Mutating a minibinder against an Amblyomma lipocalin

The target was a lipocalin-family protein from an Amblyomma tick.

Target sequence: MKCLVVAVVLALGATANTDKFSKQDLKKALASSKNLWTVERNFERDDEGGPVSCVYDERVSLEDDKYQFIHHYKVGGARIQLPLYGSLEEEKGNVVLYVKRNKEDKGNQHVLRALDKEKNCFILTYKNATSNVEQCSLHVPEEIVFSEGSAGAQCTKLYDQTCTEGIRRNIYNNECRENRS

Starting binder, 71 residues: QGRLTKEDALQRIVDRVRDELEEDPGMALDDAIEDVVDDLYDDLTRARKIAPDLSREDLVLNVRGWFRYDQ

In silico complex, binder last:
Amino acid sequence: MKCLVVAVVLALGATANTDKFSKQDLKKALASSKNLWTVERNFERDDEGGPVSCVYDERVSLEDDKYQFIHHYKVGGARIQLPLYGSLEEEKGNVVLYVKRNKEDKGNQHVLRALDKEKNCFILTYKNATSNVEQCSLHVPEEIVFSEGSAGAQCTKLYDQTCTEGIRRNIYNNECRENRS
Amino acid sequence: QGRLTKEDALQRIVDRVRDELEEDPGMALDDAIEDVVDDLYDDLTRARKIAPDLSREDLVLNVRGWFRYDQ
């Protein structure tokens, strides 16, 4: 009796956590909101020109596997808006978003590492040629960010479980909502 | 024919900056941006072809951001 109960519990526990993601999972998350906020990340970038805040991607279109968006951030009092292009691929068991400045470029590989199918928040990683640290960022639908004033507990947990390198930086604050262009 | 969006104005300036850097590869990026913005900003704003709240400084910073992206 006791051995059978223990075996059943162990078998259920052994199968409980096989998170697999498809391109469609990421596409659903990209479509879930007009704006996706980068709330947490473990890096600064030289190309941003200093500490940034209020980082979000405004969806322009999402057709087939092509995601057009405007990448927004605030640095030094200025608002930057970069039209960028993304293409979704599946490579070696990973869902990948290639992000590029020009349509004809191959783009830079951003790998989907985690996704909460209930909240539609997700983790992307990117390793550029010059960095020893893999960049890790949490992307959160605007409706969650605006209602919670943060990524919320469930999306924050996703970050904590996934982004284990570097120093966490919270780059969303309440003024981001009012300073949106 | 419509007015230029901010995105279209950005791309026009980016293309001109790219052309100037090809002609003079020793020119600093920031100098090329200022040159092109100096040539174009008054015409774009006077013709009302860009957004009314787009300052010259904001335009320069956005063009710089485009060129510096992931570099």
């Amino acid at each position: 009796m006791k051995c059978l109960v223990v075996a059943v519990v162990l078998a259920l526990g052994a199968t409980a956590n096989t998170d697999k993601f498809s391109k469609q999972d990421l596409k659903k998350a990209l479509a879930s909101s007009k704006n996706l906020w980068t709330v947490e990340r473990n890096f600064e970038r030289d190309d941003e020109g200093g500490p940034v805040s209020c980082v979000y991607d405004e969806r322009v279109s999402l057709e087939d596997d092509k995601y057009q968006f405007i990448h927004h951030y605030k640095v030094g009092g200025a608002r930057i808006q970069l039209p960028l292009y993304g293409s979704l691929e599946e490579e070696k068991g990973n869902v990948v978003l290639y992000v590029k400045r020009n349509k004809e470029d191959k783009g830079n590989q951003h790998v989907l590492r985690a996704l909460d199918k209930e909240k539609n928040c997700f983790i992307l990683t990117y390793k550029n040629a010059t960095s020893n640290v893999e960049q890790c960022s949490l992307h959160v639908p605007e409706e969650i960010v605006f209602s919670e004033g943060s990524a919320g507990a469930q999306c924050t947990k996703l970050y904590d479980q996934t982004c284990t390198e570097g120093i966490r930086r919270n780059i969303y604050n309440n003024e981001c909502r009012e300073n949106r262009s | 024919q419509g007015r230029l969006t901010k995105e279209d104005a950005l791309q026009r300036i980016v293309d001109r900056v790219r052309d100037e850097l090809e002609e003079d590869p020793g020119m600093a990026l920031d100098d090329a941006i200022e040159d092109v913005v100096d040539d174009l900003y008054d015409d774009l704003t006077r013709a009302r072809k860009i957004a009314p709240d787009l300052s010259r400084e904001d335009l320069v910073l956005n063009v710089r951001g485009w060129f510096r992206y992931d570099q």

The site ran along the target strand from A78 to Y85 and extended to R101, N102 and a polar patch of R45, D47, N108 and Y126. The binder faced it with its N-terminal region, third helix and C-terminal tail. All structures were model-generated, and the binding effects were predicted from those interfaces, not measured. Each step mutated the current lead, the best design so far, and was compared with it.

Step 1. I33->V shortened a residue in the binder's second helix that had no regular contact with the target. The variant was less likely to bind, by the model, and was dropped. It could not be placed reliably on the target. Contacts did not explain this, though losing a methyl group may have loosened the binder's own packing.

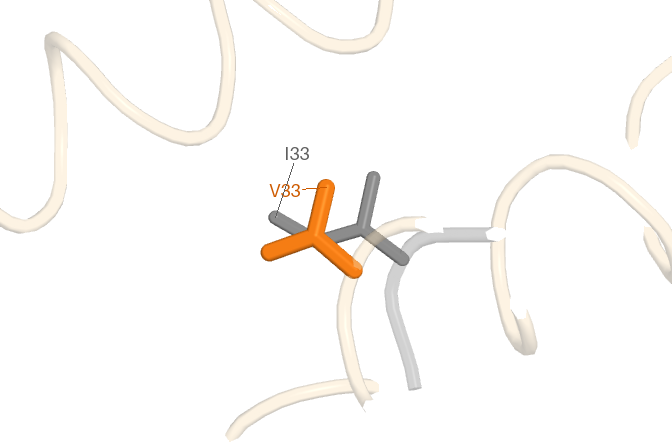
I33->V, with no target residue near enough to draw; close-ups show the old side chain in gray, the new in orange and target residues in blue. Only one of the repeated predictions is pictured each time, with dashes for its possible hydrogen bonds; the description keeps to bonds found in a majority of the models.

Step 2. N62->H replaced a third-helix asparagine that hydrogen-bonded to the backbone of target R79 and Q81 and lay against I80. The mutation was predicted to be harmless, but was not adopted. Histidine kept only the I80 contact, while binder K6 gained a hydrogen bond to target Q81 and binder R68 one to target R45. These may have offset the lost bonds.

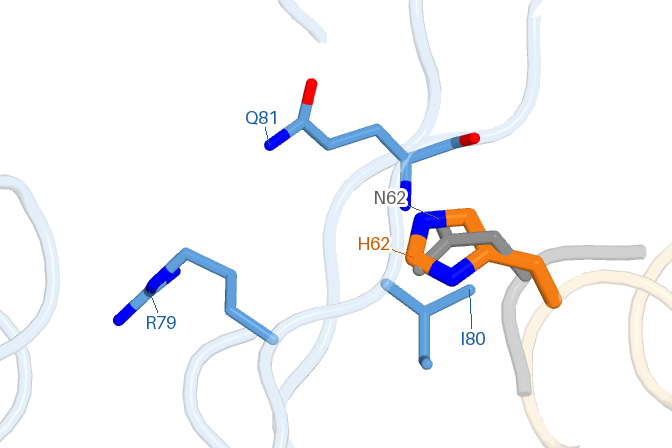
N62->H beside target R79, I80 and Q81.

Step 3. R18->E, A28->S and T45->K altered the first helix, the following loop and the second helix. Only R18 had reached the target, grazing N102. The modelled interaction got stronger, and this became the current lead. None of the new residues made a lasting contact, but the binder shifted, giving its D70 a backbone hydrogen bond to target N108 and setting its Q71 against target R101. The benefit seemed indirect and could not be assigned to one mutation.

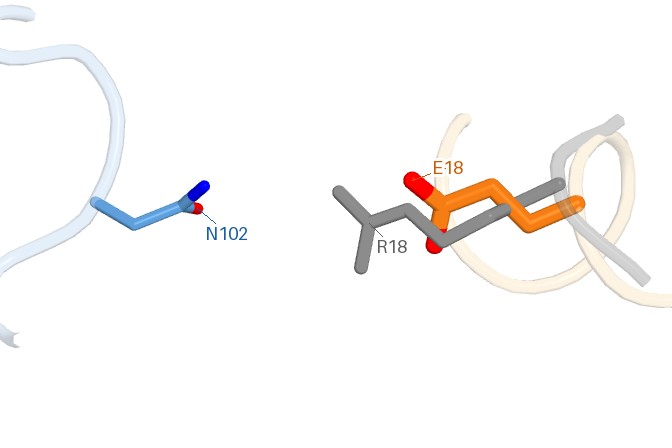
R18->E near target N102.

Step 4. D70->N removed a charge from the binder's tail. The aspartate had made backbone hydrogen bonds to target D47 and N108 and further bonds to Y126 and N128, while sitting close to D47's like charge. Predicted binding was about unchanged, and D70 stayed. Asparagine still bonded to D47 and N108 but lost Y126 and N128, so relief from repulsion perhaps balanced the missing bonds.

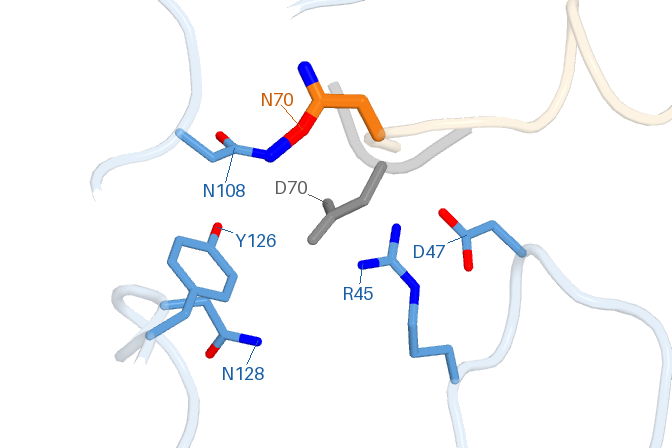
D70->N among target R45, D47, N108, Y126 and N128.

Step 5. L4->S changed an N-terminal loop residue that rested on target Q81 and hydrogen-bonded to it through the backbone. This was computed to be unfavorable and was discarded. Serine held neither contact, and binder D70 lost its bond to target D47. Leucine's bulk probably helped keep the loop's backbone in position against the strand.

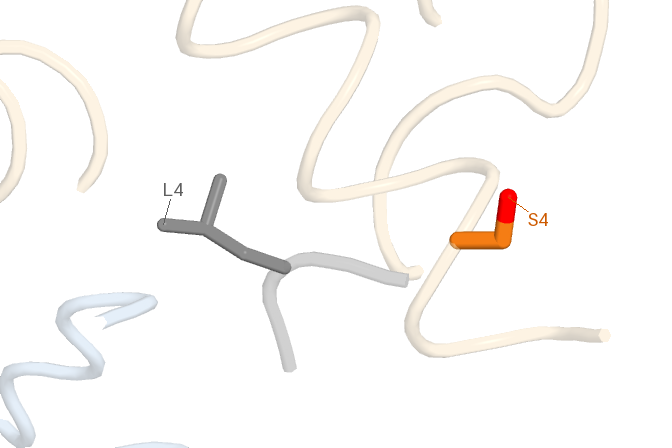
L4->S in an overlay of the two designs, with no target residue near enough to draw.

Step 6. E7->I, N62->Y and R68->T were made together. First-helix E7 had touched target P83 and hydrogen-bonded to Y85, N62 had bonded to the strand, and third-helix R68 had leaned on target D47. The variant was expected to be a weaker binder, so the lead stood. Y62 kept the strand bonds and T68 bonded to target R45, but I7 made no contact and binder L10 left target P83 as the pose shifted. Release of the first helix was one possible cause.

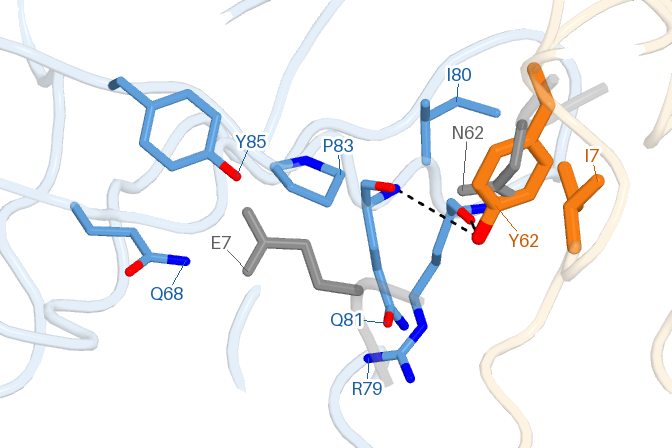
N62->Y and E7->I with target Q68, R79, I80, Q81, P83 and Y85.

Step 7. L61->W, N62->D and Y69->R changed the third helix and tail. L61 had brushed target A78 and I80, N62 had bonded to the strand, and Y69 had covered target L82, L84 and R101. The set was predicted to be very harmful and was rejected. No dependable pose emerged. Arginine would have brought positive charge to two leucines and another arginine, and aspartate lacked asparagine's hydrogen-bond donor, but the effects could not be separated.

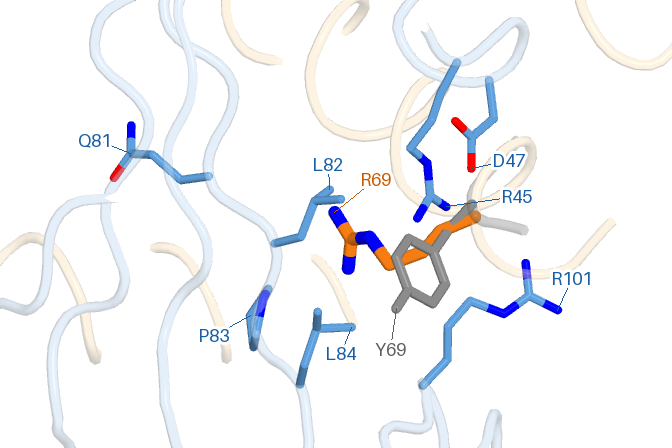
Y69->R in an overlay of the two designs, near target D47, L82, L84 and R101.

Step 8. L4->A, E7->D and N62->A shortened three residues along the target strand, which had touched Q81, P83 and Y85, and R79 through Q81, respectively. By the model, the variant was far less likely to bind, and it was set aside. Its position on the target was uncertain. Trimming all three plausibly left too little to grip the strand.

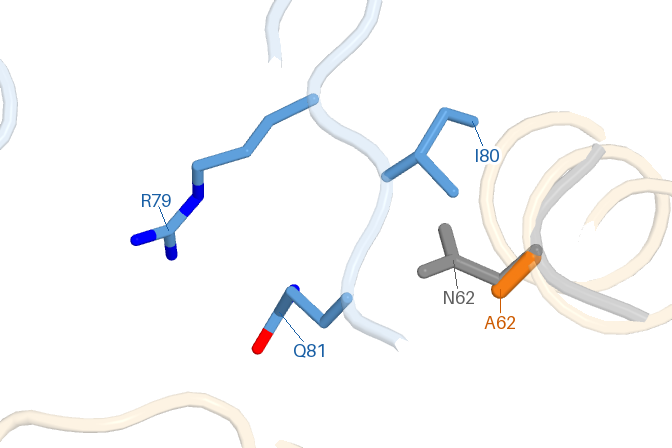
N62->A in an overlay of the two designs, beside target R79, I80 and Q81.

Step 9. R3->Y, L10->W and Q71->Y introduced aromatic rings. N-terminal R3 had formed a salt bridge with target E58, first-helix L10 had rested on P83, and terminal Q71 on R101. The modelled interaction stayed about as strong, leaving the lead in place. Y3 only skimmed target Q81, W10 kept P83, and Y71 spread over L82, L84, V99 and R101. Binder Y69 lost target L84 and R101, suggesting that one tyrosine had largely taken over from another.

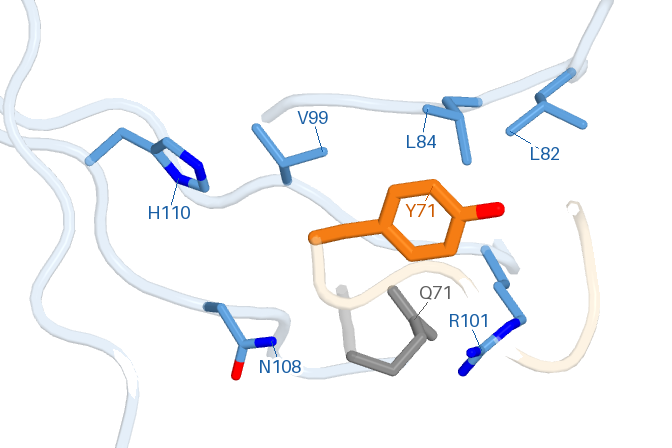
Q71->Y in an overlay of the two designs, with target L82, L84, V99 and R101.

Step 10. L10->E put a charge where the first helix lay on target P83. The modelled interaction got much weaker, and L10 was retained. Glutamate made no stable contact, the binder moved, and its N62 lost target R79, I80 and Q81. The proline ring apparently needed a nonpolar partner, consistent with the tolerance of tryptophan in step 9.

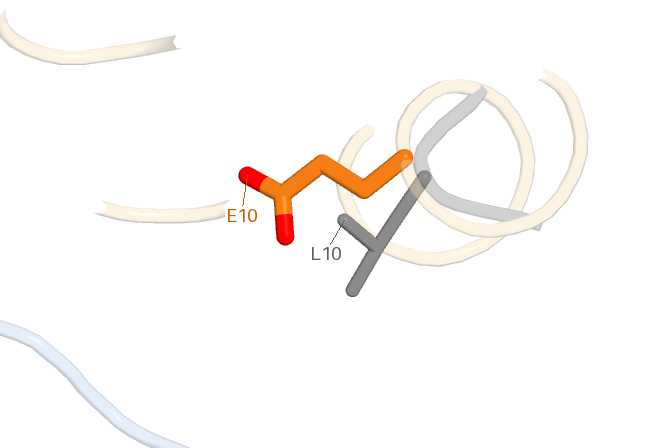
L10->E in an overlay of the two designs, with no target residue near enough to draw.

Step 11. G65->A added a methyl group in the third helix, where glycine had only lightly touched target Y73 and L82. It was predicted to be helpful and entered the current lead. Alanine packed against target I80, while binder R3 gained target I70 and binder L4 gained target R79. The methyl may have filled a small gap, and alanine's greater preference for helices may have steadied this segment.

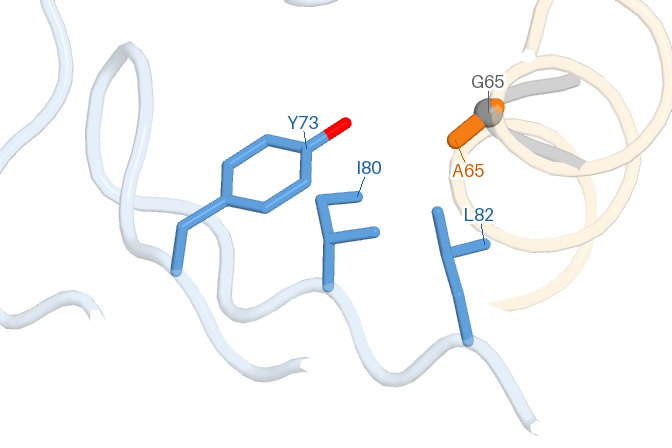
G65->A with target Y73, I80 and L82.

Step 12. T5->V swapped a hydroxyl for a methyl in the N-terminal loop, at a position with no persistent target contact. The mutation was computed to be favorable and was carried forward. Valine also stayed off the target, so contacts offered no explanation. An effect on the loop's shape next to L4 was conceivable.

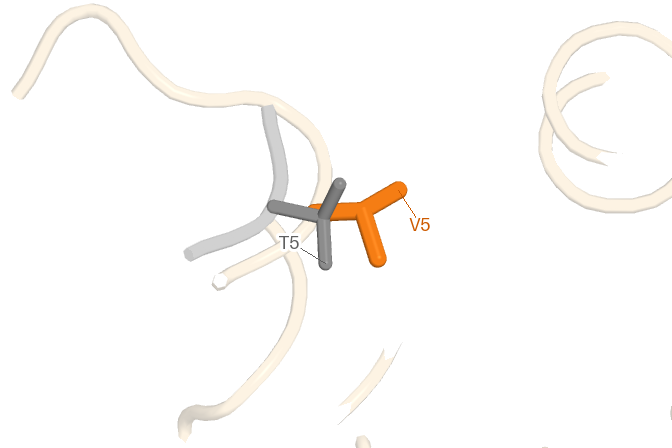
T5->V, with no target residue near enough to draw.

Step 13. N62->A, R68->H and Q71->Y replaced the strand-bonding asparagine, the arginine on target D47 and a glutamine that scarcely reached target D47 and R101. A much weaker binder was expected, and the lead was kept. In a different pose, A62 retained only target I80 and H68 had no steady partner. Y71 bonded to target D57 and lay against F69, H71, L84 and V99. Those new contacts evidently did not make up for the disrupted arrangement.

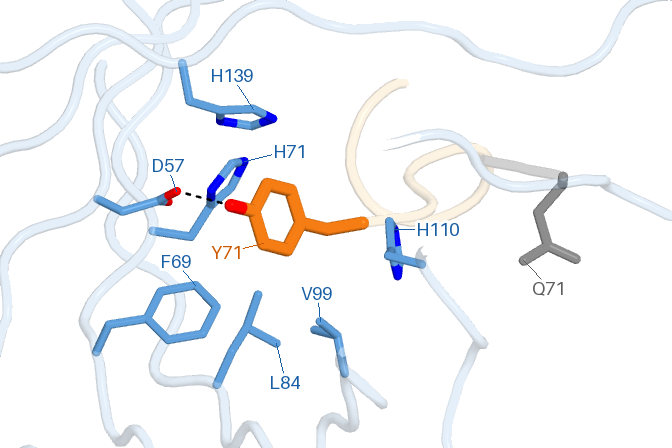
Q71->Y in an overlay of the two designs, with target D57, F69, H71, L84 and V99.

Step 14. F67->I, R68->E and D70->K changed the end of the third helix and the tail. F67's backbone had bonded to target R101, and R68 had touched D47. D70 had formed a salt bridge with target R45 and hydrogen bonds to D47, N108 and Y126. The combination was predicted to be harmful and was not kept. I67 preserved the backbone bond, E68 hardly touched the target, and K70 kept only a backbone bond to N108. The two charge reversals probably suited this patch poorly, though neither was tested alone.

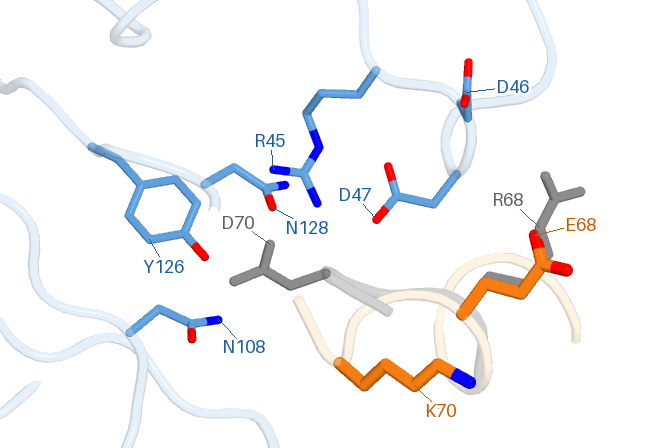
D70->K and R68->E with target R45, D47, N108 and Y126.

Step 15. K45->Y, N62->Q and R68->I replaced a second-helix residue clear of the target, the strand-bonding asparagine and the arginine on target D47. Binding became less likely, by the model, and the lead held. Y45 stayed clear, Q62 reproduced asparagine's contacts, and I68 just grazed target D47 and R101. Binder D70 lost its links to target R45 and D47, which pointed tentatively to a displaced tail.

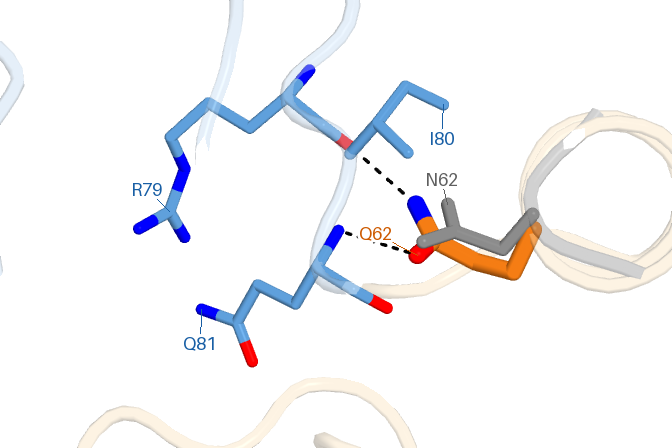
N62->Q beside target R79, I80 and Q81.

Step 16. N62->S put a shorter polar side chain at the position that bonded to target R79 and Q81 and packed against I80. This was computed to be unfavorable, so N62 remained. Serine made only glancing contact with target R79, I80 and L82. It seemed too short either to bond to the strand or to pack as histidine had.

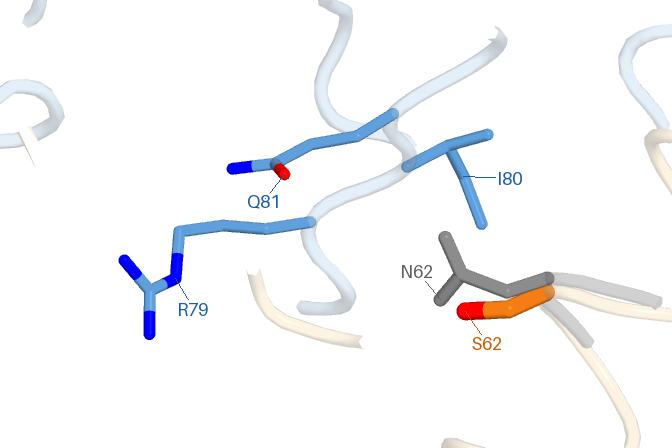
N62->S beside target R79, I80 and Q81.

Step 17. N62->F placed a nonpolar ring at the same strand-bonding position. The variant was expected to be a far weaker binder and was discarded. Phenylalanine lay against target I80 and Q81 without hydrogen bonds. Since histidine had also lost those bonds at no overall cost, the added problem was perhaps covering polar backbone groups with a larger, wholly nonpolar ring.

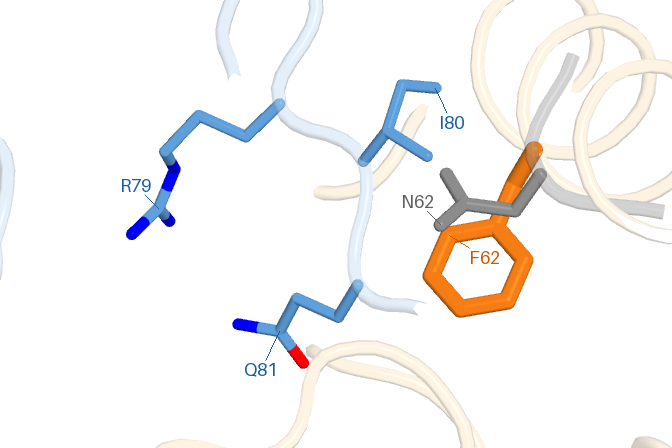
N62->F beside target R79, I80 and Q81.

Step 18. L4->K, N62->D and W66->K introduced three charges. L4 had touched target R79 and Q81, and N62 had bonded to their backbone. Third-helix W66 had packed against target R101 and N102, with a backbone bond to R101. The modelled interaction got far weaker, and the lead was unchanged. The variant found no convincing pose. Lost packing and a lysine facing R101 were plausible causes, but no single mutation could be blamed.

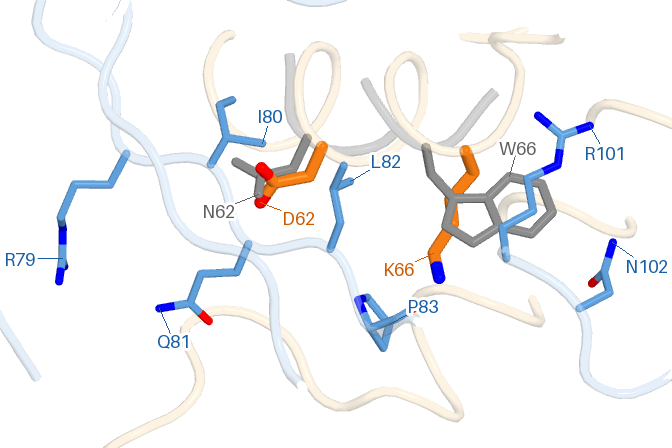
N62->D and W66->K in an overlay of the two designs, with target R79, I80, Q81, R101 and N102.

The best design was the lead from step 12, carrying T5->V, R18->E, A28->S, T45->K and G65->A. It had a confidently modelled interface and was expected to be a far stronger binder than the start. None of the five mutated residues held a steady target contact in that model, where even A65's packing on target I80 did not persist.

Final sequence: QGRLVKEDALQRIVDRVEDELEEDPGMSLDDAIEDVVDDLYDDLKRARKIAPDLSREDLVLNVRAWFRYDQ

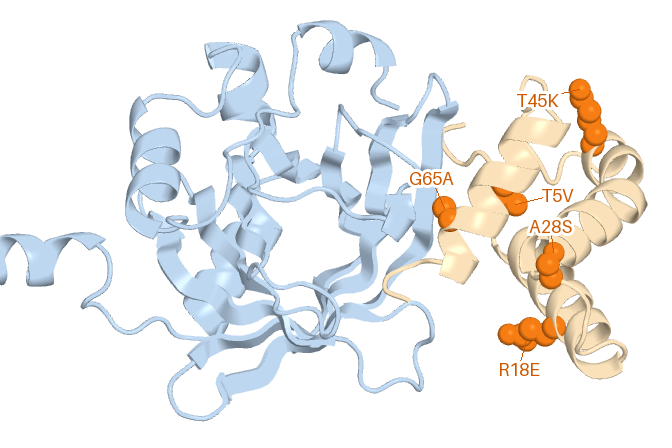
The final complex, with the target in pale blue, the binder in pale orange and side chains that differ from the start as orange spheres.

The predictions favored a binder that held the target's R79 to P83 strand at several points: leucine at binder position 4 against R79 and Q81, a nonpolar side chain at 10 over P83, and asparagine at 62 bonding to the backbone. Histidine was tolerated at 62, whereas serine and especially phenylalanine were disfavored. Alanine was preferred to glycine at 65, and valine to threonine at 5.

Further along, the favored design placed W66 against target R101 and N102, F67's backbone against R101, and Y69 over target L82, L84 and V99. R68 and D70 met the polar patch around target R45 and D47, with asparagine also acceptable at 70. The predictions argued against shrinking L4 or I33 and against charge at 10. On the weaker evidence of combined mutations, they also discouraged aspartate or alanine at 62, positive charge at 66, 69 or 70, and replacing R68.